Changes to an antibody Fv against a bacterial SHSP domain

Our target was a bacterial SHSP domain-containing protein: MLDQNQIDKDQTDAPVDIFESGKKTRVIVELAGVNEEDIRIDLSEDILIISASRGNQSYYKDVKLPRPSEGISGKIYNNGVLEVTLN

We started from this antibody Fv: VH: QVQLQQSGAELAKPGASVNLSCKASGYKSRFPATHWVKQRPGQGLEWIGYIDPSLGSVSYNQQFKDKATLTADKSSSTAYMQLSRLTYEDSSVYYCARPDDEVWGSHWGMDVWGTGTTVTVSS VL: DVLMTQIPLSLPVSLGDQASISCRSSQNLLDFNGNVQVEWYLQKPGQSPKLLIYKDPFDVSGVPDRFSGSGSGTDFTLKISRVEAEDLGVYYCFQNSKTPRTFGSGTKLEIK

Here is the predicted structure of the unmutated complex.
Amino acid sequence: MLDQNQIDKDQTDAPVDIFESGKKTRVIVELAGVNEEDIRIDLSEDILIISASRGNQSYYKDVKLPRPSEGISGKIYNNGVLEVTLN
Amino acid sequence: QVQLQQSGAELAKPGASVNLSCKASGYKSRFPATHWVKQRPGQGLEWIGYIDPSLGSVSYNQQFKDKATLTADKSSSTAYMQLSRLTYEDSSVYYCARPDDEVWGSHWGMDVWGTGTTVTVSS
Amino acid sequence: DVLMTQIPLSLPVSLGDQASISCRSSQNLLDFNGNVQVEWYLQKPGQSPKLLIYKDPFDVSGVPDRFSGSGSGTDFTLKISRVEAEDLGVYYCFQNSKTPRTFGSGTKLEIK
Repeated sequence: MLDQNQIDKDQTDAPVDIFESGKKTRVIVELAGVNEEDIRIDLSEDILIISASRGNQSYYKDVKLPRPSEGISGKIYNNGVLEVTLN
Repeated sequence: QVQLQQSGAELAKPGASVNLSCKASGYKSRFPATHWVKQRPGQGLEWIGYIDPSLGSVSYNQQFKDKATLTADKSSSTAYMQLSRLTYEDSSVYYCARPDDEVWGSHWGMDVWGTGTTVTVSS
Repeated sequence: DVLMTQIPLSLPVSLGDQASISCRSSQNLLDFNGNVQVEWYLQKPGQSPKLLIYKDPFDVSGVPDRFSGSGSGTDFTLKISRVEAEDLGVYYCFQNSKTPRTFGSGTKLEIK
């Protein structure tokens, strides 16, 4: 029997909030305990991949965007919170 | 370290269906998106689509929408592609490819490739 | 669909030559920051394709420094500073940002 792996949320995920204003999308992720230089972000049309190191483990999060994005325009990490801005 | 093992060669008649598999080994953390690529003998590469098991989503090249069906089984780390209503033009090598989880594997790239499955459609 | 046009189709070289392979897209493939969103793959004879250059700002580990990618708007270039025998094969550009993802037609790098 094939398991189709229907996942609404990653169990290891911190909450992800998505806000839209005009053409901009802001994705806010709690990522406490990492160095900013260890955060990697990749975008493939409407899927945003965020990865980071947390102690001895790697953290990965796939985020489905409300609509396709043309690119990442900003990344801010402050007080354990990552904010990614997309156009 | 990450390797993709593809199922063996397929010989099929026109109108039939075949099922191809792509099993990952050496993977540590997650089941990333798996891409499928077609290459006819002596020809270039064509992107068929991808499946992202973590989101439960698929994306298809329109040219293959009625030809290919992509599924995955996270528990066995295996991606599948069914090719239906085969014609002679479906005779090709079919590759699966996915990101490399061991080296910051946080990109959408086709870092690791299987060795391909040859499908031959013949009367 | 984003059309990816590669030139030349065949590039005969001598070992040690510089090589330059062009890829032109039907749509702009820079992001808002000007980062290039084109990837390059090499398929050596009898082998599966291999990723050489991922889109900016990512680097592919284990790829020799003689390979470099650049781009401007819709025009993209892969350069090899000194061709070695292991570099022979077919090079494909690829856009991985818009559906459907699309490859260029390929450029065969071969010995004169």

The site centred on the target's strands, with acidic D42 and D62, polar S44, and hydrophobic I47, I49 and Y60, while E45 lay in an adjoining loop. Binder residues are marked HC or LC, for heavy or light chain, and unmarked residues are the target's. Numbering is sequential along each chain. Every structure and binding outcome here was computed, and none was measured. Each mutant was compared with the parent sequence, meaning the best design up to that point.

Mutant 1. We began with HC R30->L, HC D52->S and HC L55->F. The arginine had rested on Y60, the aspartate had sat near the like charge of D62, and the leucine had touched I47 and D62. The modelled interaction got weaker, with no reliable pose. Removing a likely repulsion was not enough in this combination.

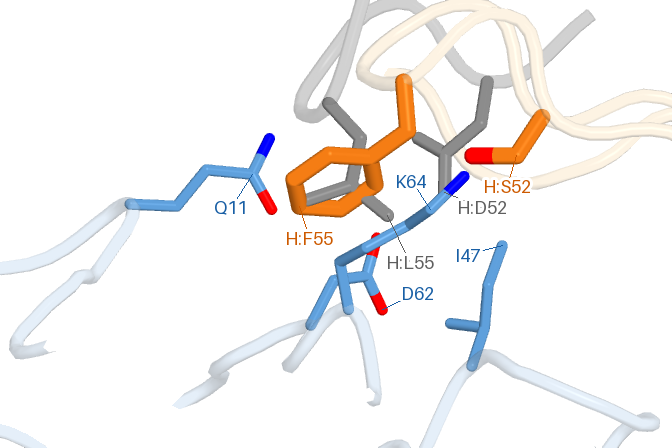
HC L55->F and HC D52->S near I47, D62 and K64, with old side chains gray, new ones orange and target residues blue. Here and below, any dashes link polar atoms that lie close in one sampled model; only those that persist from model to model count as bonds in the text.

Mutant 2. Next came HC P53->T, LC D31->Y and LC Y54->F. The proline had no steady contact, the aspartate grazed E70 and G71, and the framework tyrosine hydrogen-bonded to D42. The result was a weaker modelled interaction and an uncertain placement. Phenylalanine lacks the hydroxyl for that bond, one possible cost among three changes.

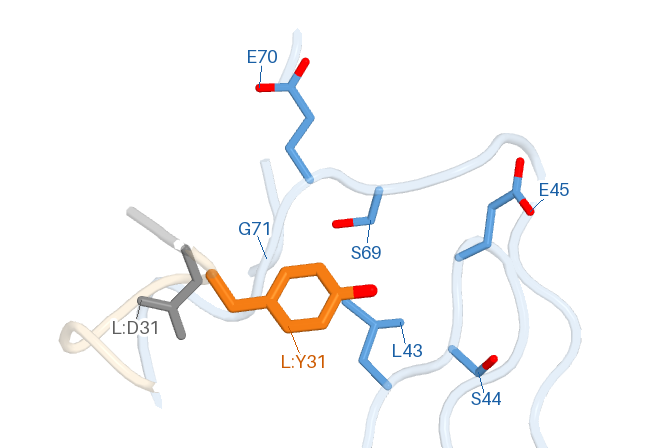
LC D31->Y, overlaid on the parent's pose, near S69, E70 and G71.

Mutant 3. HC S106->R replaced a serine without a stable contact, and LC F32->E replaced a ring lying against N87. The modelled interaction weakened, and no dependable pose emerged. A glutamate may have been unwelcome on this acidic target, though the arginine could also have been responsible.

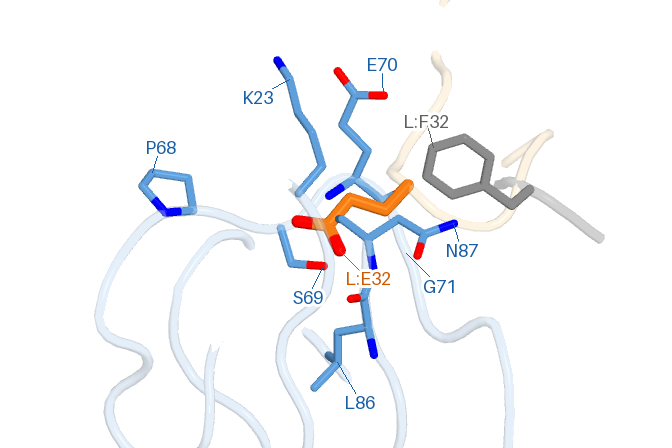
LC F32->E, overlaid on the parent's pose, near E70, L86 and N87.

Mutant 4. The single change LC K98->T removed a lysine that had no regular partner on the target. This weakened the modelled interaction and left the pose unresolved. The contacts did not explain why, although long-range attraction or loop shape might have mattered.

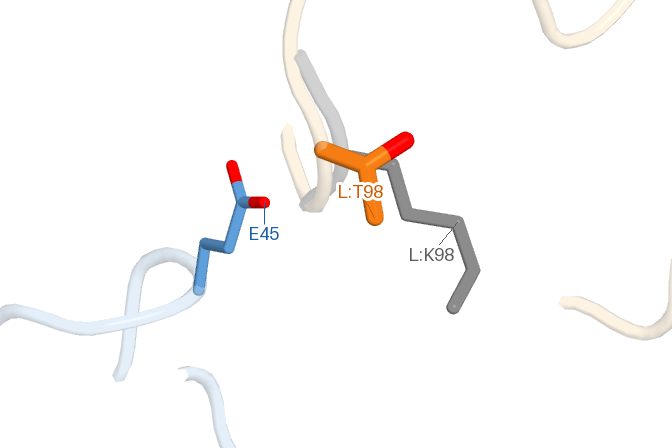
LC K98->T, overlaid on the parent's pose, with E45.

Mutant 5. HC S54->G was paired with LC S97->H. The first serine had hydrogen-bonded to D62, and the second had just brushed E45. Together they gave a weaker modelled interaction, without a trustworthy pose. Glycine cannot make a side-chain hydrogen bond, and histidine may have needed more room.

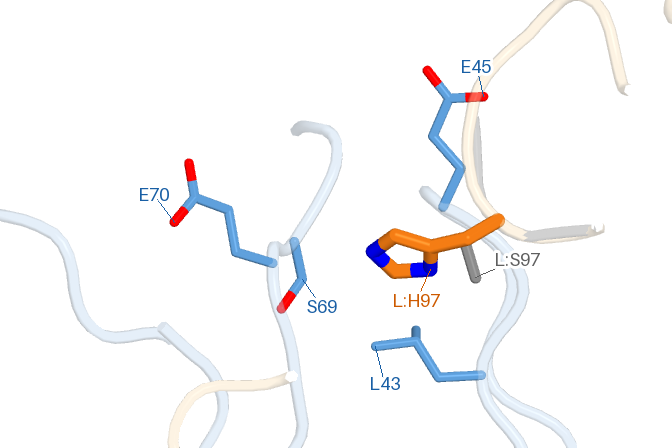
LC S97->H, overlaid on the parent's pose, near L43, E45 and E70.

Mutant 6. In HC R30->G and LC T99->I, the old residues had leaned on Y60 and hydrogen-bonded to E45, respectively. The modelled interaction became weaker, and the Fv could not be placed with confidence. Glycine offered little for packing and isoleucine no hydroxyl, so either loss could have counted.

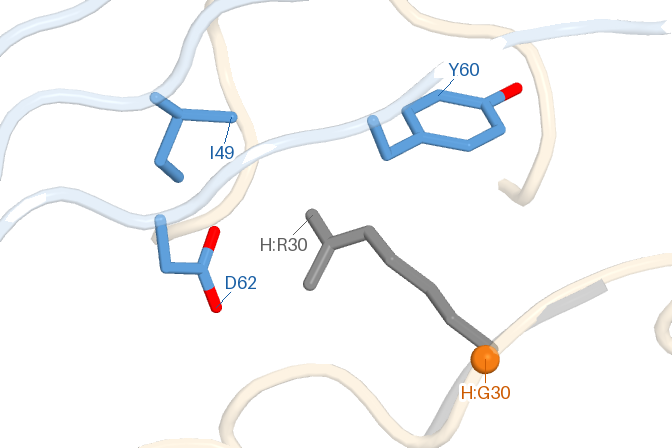
HC R30->G, overlaid on the parent's pose, near I49, Y60 and D62.

Mutant 7. This one combined HC L55->N, HC D101->I and LC F58->L. The leucine had met I47 and D62, the aspartate had skimmed Y60, and the phenylalanine had lain against D42. We saw a weaker modelled interaction and no settled pose. Polar asparagine was perhaps a poor neighbour for I47, but it was not tested alone.

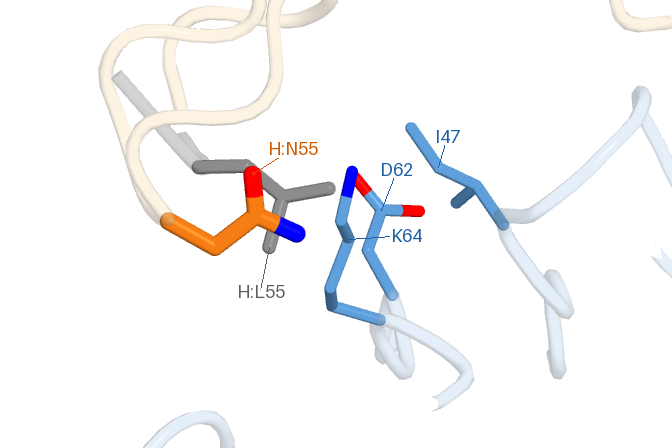
HC L55->N beside I47, D62 and K64.

Mutant 8. HC S54->Y and HC L55->Y, at positions touching D62, came with HC W108->T. The tryptophan had covered S44, I47 and I49, hydrogen-bonding to S44 and, through its backbone, to D42. The modelled interaction was weaker, and the pose doubtful. Threonine was probably too small to cover both isoleucines, and the adjacent tyrosines may have been crowded.

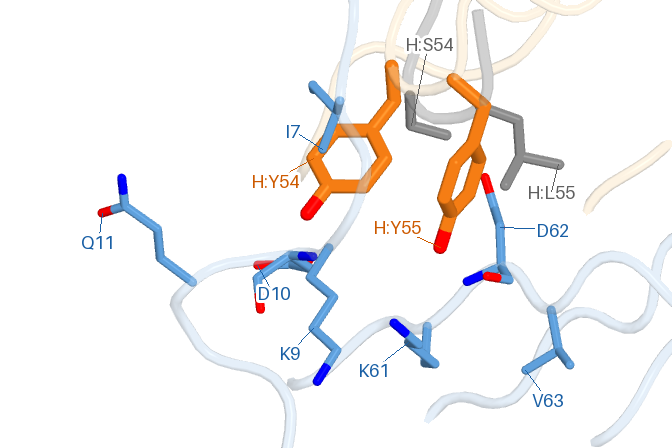
HC L55->Y and HC S54->Y, overlaid on the parent's pose, near Q11, K61 and D62.

Mutant 9. Here we had HC R30->M, HC D101->Y and LC N33->S. The arginine had packed against Y60, the aspartate had only grazed it, and the asparagine had lightly touched I72 and S73. The modelled interaction came out weaker, with no credible pose to explain it. Methionine kept a long side chain but gave up a possibly useful positive charge.

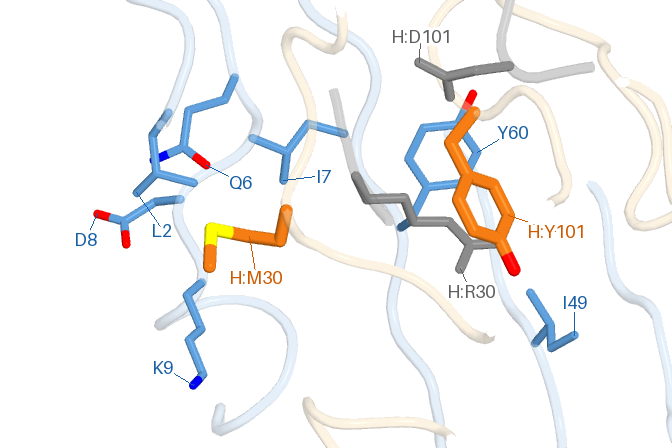
HC R30->M and HC D101->Y near I7, I49 and Y60.

Mutant 10. HC W108->F, on its own, replaced the CDR-H3 tryptophan that covered S44, I47 and I49 and bonded to D42 and S44. The modelled interaction got much stronger, and this became the parent sequence. The phenylalanine made neither hydrogen bond in this model, but packed against D42, L43, S44, I47 and I49. The pose shifted, adding hydrogen bonds from HC Y50 to S44, HC S57 to D46 and the HC L55 backbone to K64, while some LC contacts with D42 and L43 were lost. The smaller ring probably fitted the hydrophobic patch better and let CDR-H2 settle against the target.

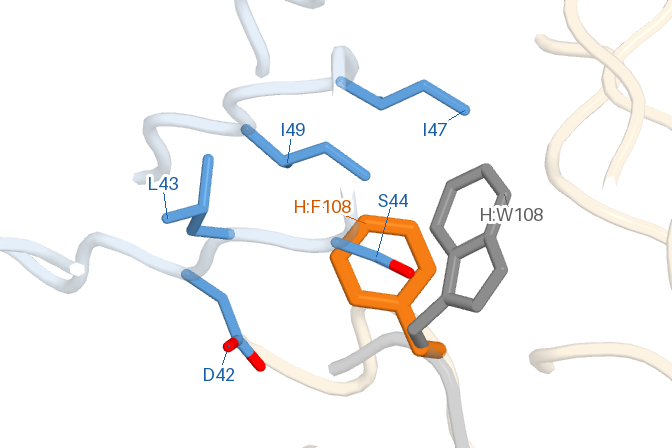
HC W108->F among D42, L43, S44, I47 and I49.

Mutant 11. We then tried HC S106->R, LC F32->T and LC P57->Y. The serine had no steady partner, the phenylalanine now lay along I72 to K75, and the proline touched R40. The modelled interaction weakened. The new arginine reached I49 and Y60, and the threonine bonded to the I72 backbone but covered less of that stretch. The tyrosine made only glancing contacts. The pose moved, and the likely costs included separating HC R30 from Y60 and breaking the bond between HC Y50 and S44.

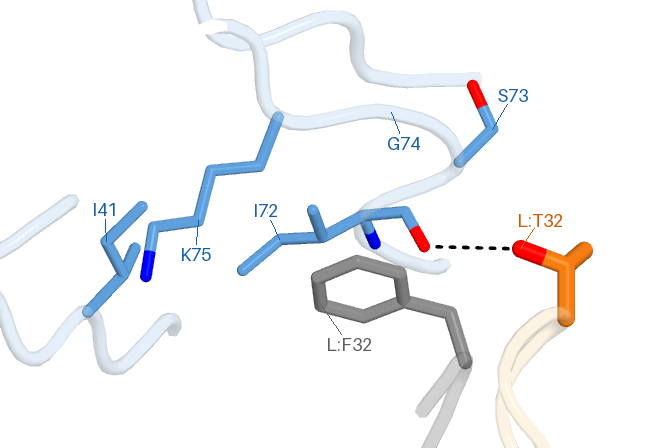
LC F32->T beside I72, S73, G74 and K75.

Mutant 12. HC R30->A came with HC G56->L. In this parent sequence, the arginine packed on Y60 and formed a salt bridge with D62, while the glycine just reached K64. The modelled interaction became far weaker, and no reliable pose remained. Alanine could replace neither arginine contact, and leucine may have strained a loop that relied on glycine's flexibility.

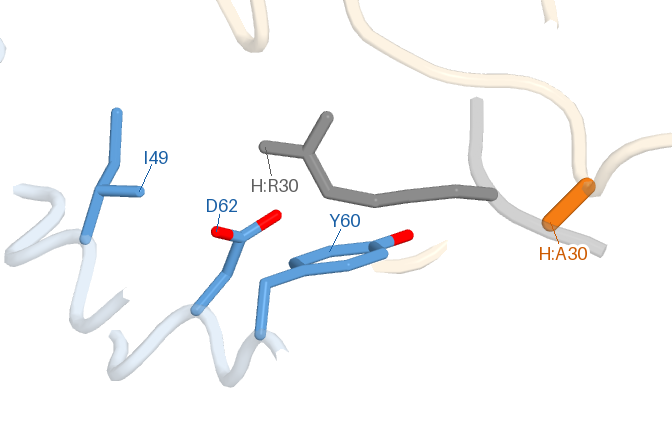
HC R30->A near I49, Y60 and D62.

Mutant 13. CDR-H2 received HC Y50->W, HC D52->Y and HC S54->R. The tyrosine had bonded to S44 and touched I47, the aspartate had sat against I47 near D62, and the serine no longer had a steady contact. A stronger modelled interaction made this the new parent sequence. HC W50 kept a hydrogen bond to S44. HC Y52 packed on I47, I49 and D62 and hydrogen-bonded to Y60 and D62, while HC R54 formed a salt bridge with D62 as HC R30 lost its own. Exchanging a repulsive neighbour of D62 for complementary ones plausibly helped, though no change was isolated.

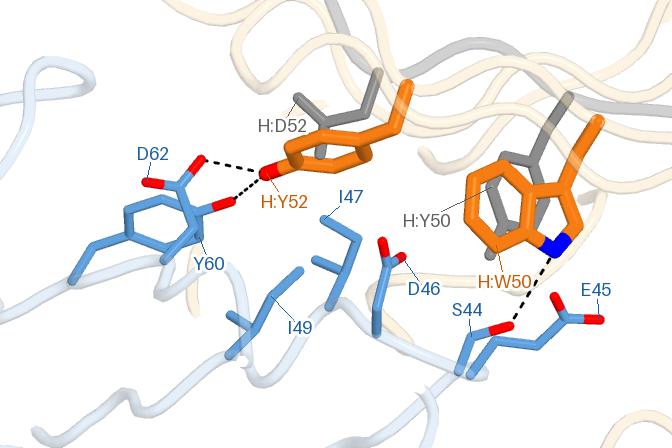
HC Y50->W and HC D52->Y near S44, I47, I49, Y60 and D62.

Mutant 14. HC W50->Y restored the original residue where tryptophan had touched S44, E45 and I47, and HC S106->A replaced a serine that grazed D42. The modelled interaction strengthened, and both changes passed into the parent sequence. The tyrosine retained a bond to S44, and the alanine packed against Y60. HC W104 gained a hydrogen bond to the D38 backbone and the HC G105 backbone gained one to S51, while HC H107 left I49 and S51 and HC Y52 left I49. A better-seated CDR-H3 may explain the gain, but the two changes could not be separated.

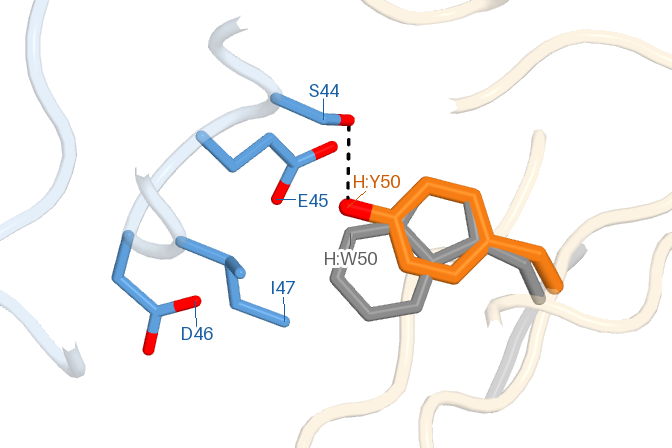
HC W50->Y beside S44, E45, D46 and I47.

Mutant 15. HC F108->L was joined by LC F58->R. The HC ring had spanned D42 to S44, I47 and I49, by now with a backbone bond to D42, and the LC ring had covered R40 to D42. The modelled interaction got weaker. Leucine kept S44 and both isoleucines but lost D42 and L43. Arginine bonded to the E37 backbone but sat near the like charge of R40. Although LC D56 and LC D59 gained salt bridges to R40, the CDR-H3 bonds to D38 and S51 disappeared. Reduced packing and charge repulsion were both plausible causes.

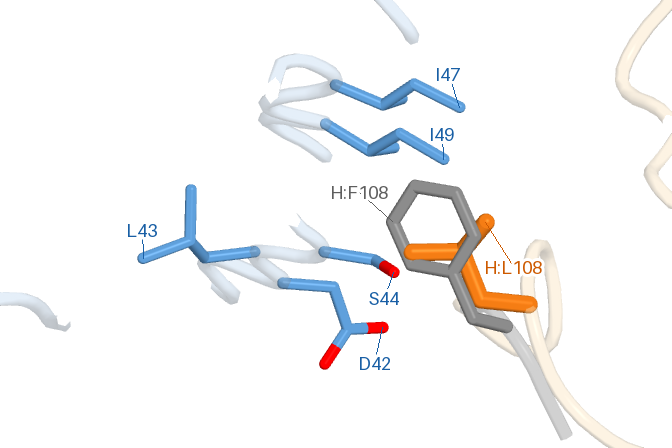
HC F108->L among D42, L43, S44, I47 and I49.

The best design was mutant 14, carrying HC D52->Y, HC S54->R, HC S106->A and HC W108->F. Its modelled interaction was far stronger than the starting Fv's, and its interface was predicted with confidence.

Its sequence was: VH: QVQLQQSGAELAKPGASVNLSCKASGYKSRFPATHWVKQRPGQGLEWIGYIYPRLGSVSYNQQFKDKATLTADKSSSTAYMQLSRLTYEDSSVYYCARPDDEVWGAHFGMDVWGTGTTVTVSS VL: DVLMTQIPLSLPVSLGDQASISCRSSQNLLDFNGNVQVEWYLQKPGQSPKLLIYKDPFDVSGVPDRFSGSGSGTDFTLKISRVEAEDLGVYYCFQNSKTPRTFGSGTKLEIK

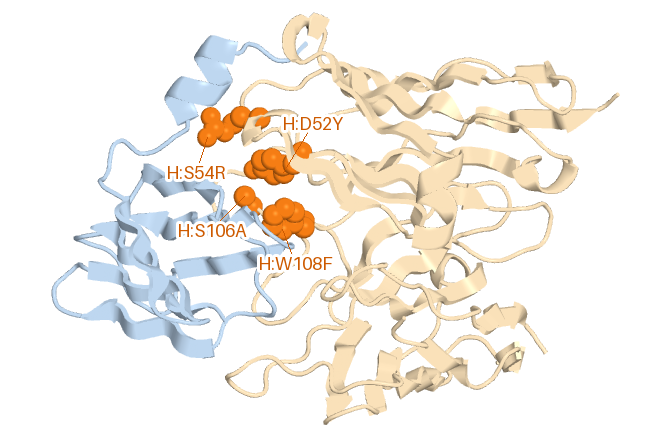
The whole final complex, with the target pale blue, the binder pale orange and side chains that differ from the start as orange spheres.

So what did this target want? Most clearly, the predictions favored a medium-sized aromatic ring over I47 and I49, with phenylalanine beating tryptophan at HC 108. Around D62 they favored a hydrogen-bonding aromatic at HC 52 and a positive charge at HC 54, where arginine also reached D8. Y60 was met by small, nonpolar HC A106 and by HC R30. The preferred design also kept polar partners for the target's strand and loop: LC Y54 and LC K55 for D42, HC Y50 for S44, and LC T99 and LC R101 for E45. Nonpolar HC L55 lay on I47, and aromatic LC F32 and LC F58 covered I72 to K75 and R40 to D42.

The predictions argued against replacing LC K98 with threonine. More tentatively, since these changes came in groups, they argued against like charges beside D62 or R40, arginine at HC 106, a non-aromatic residue at HC 108, and giving up HC R30 or HC L55.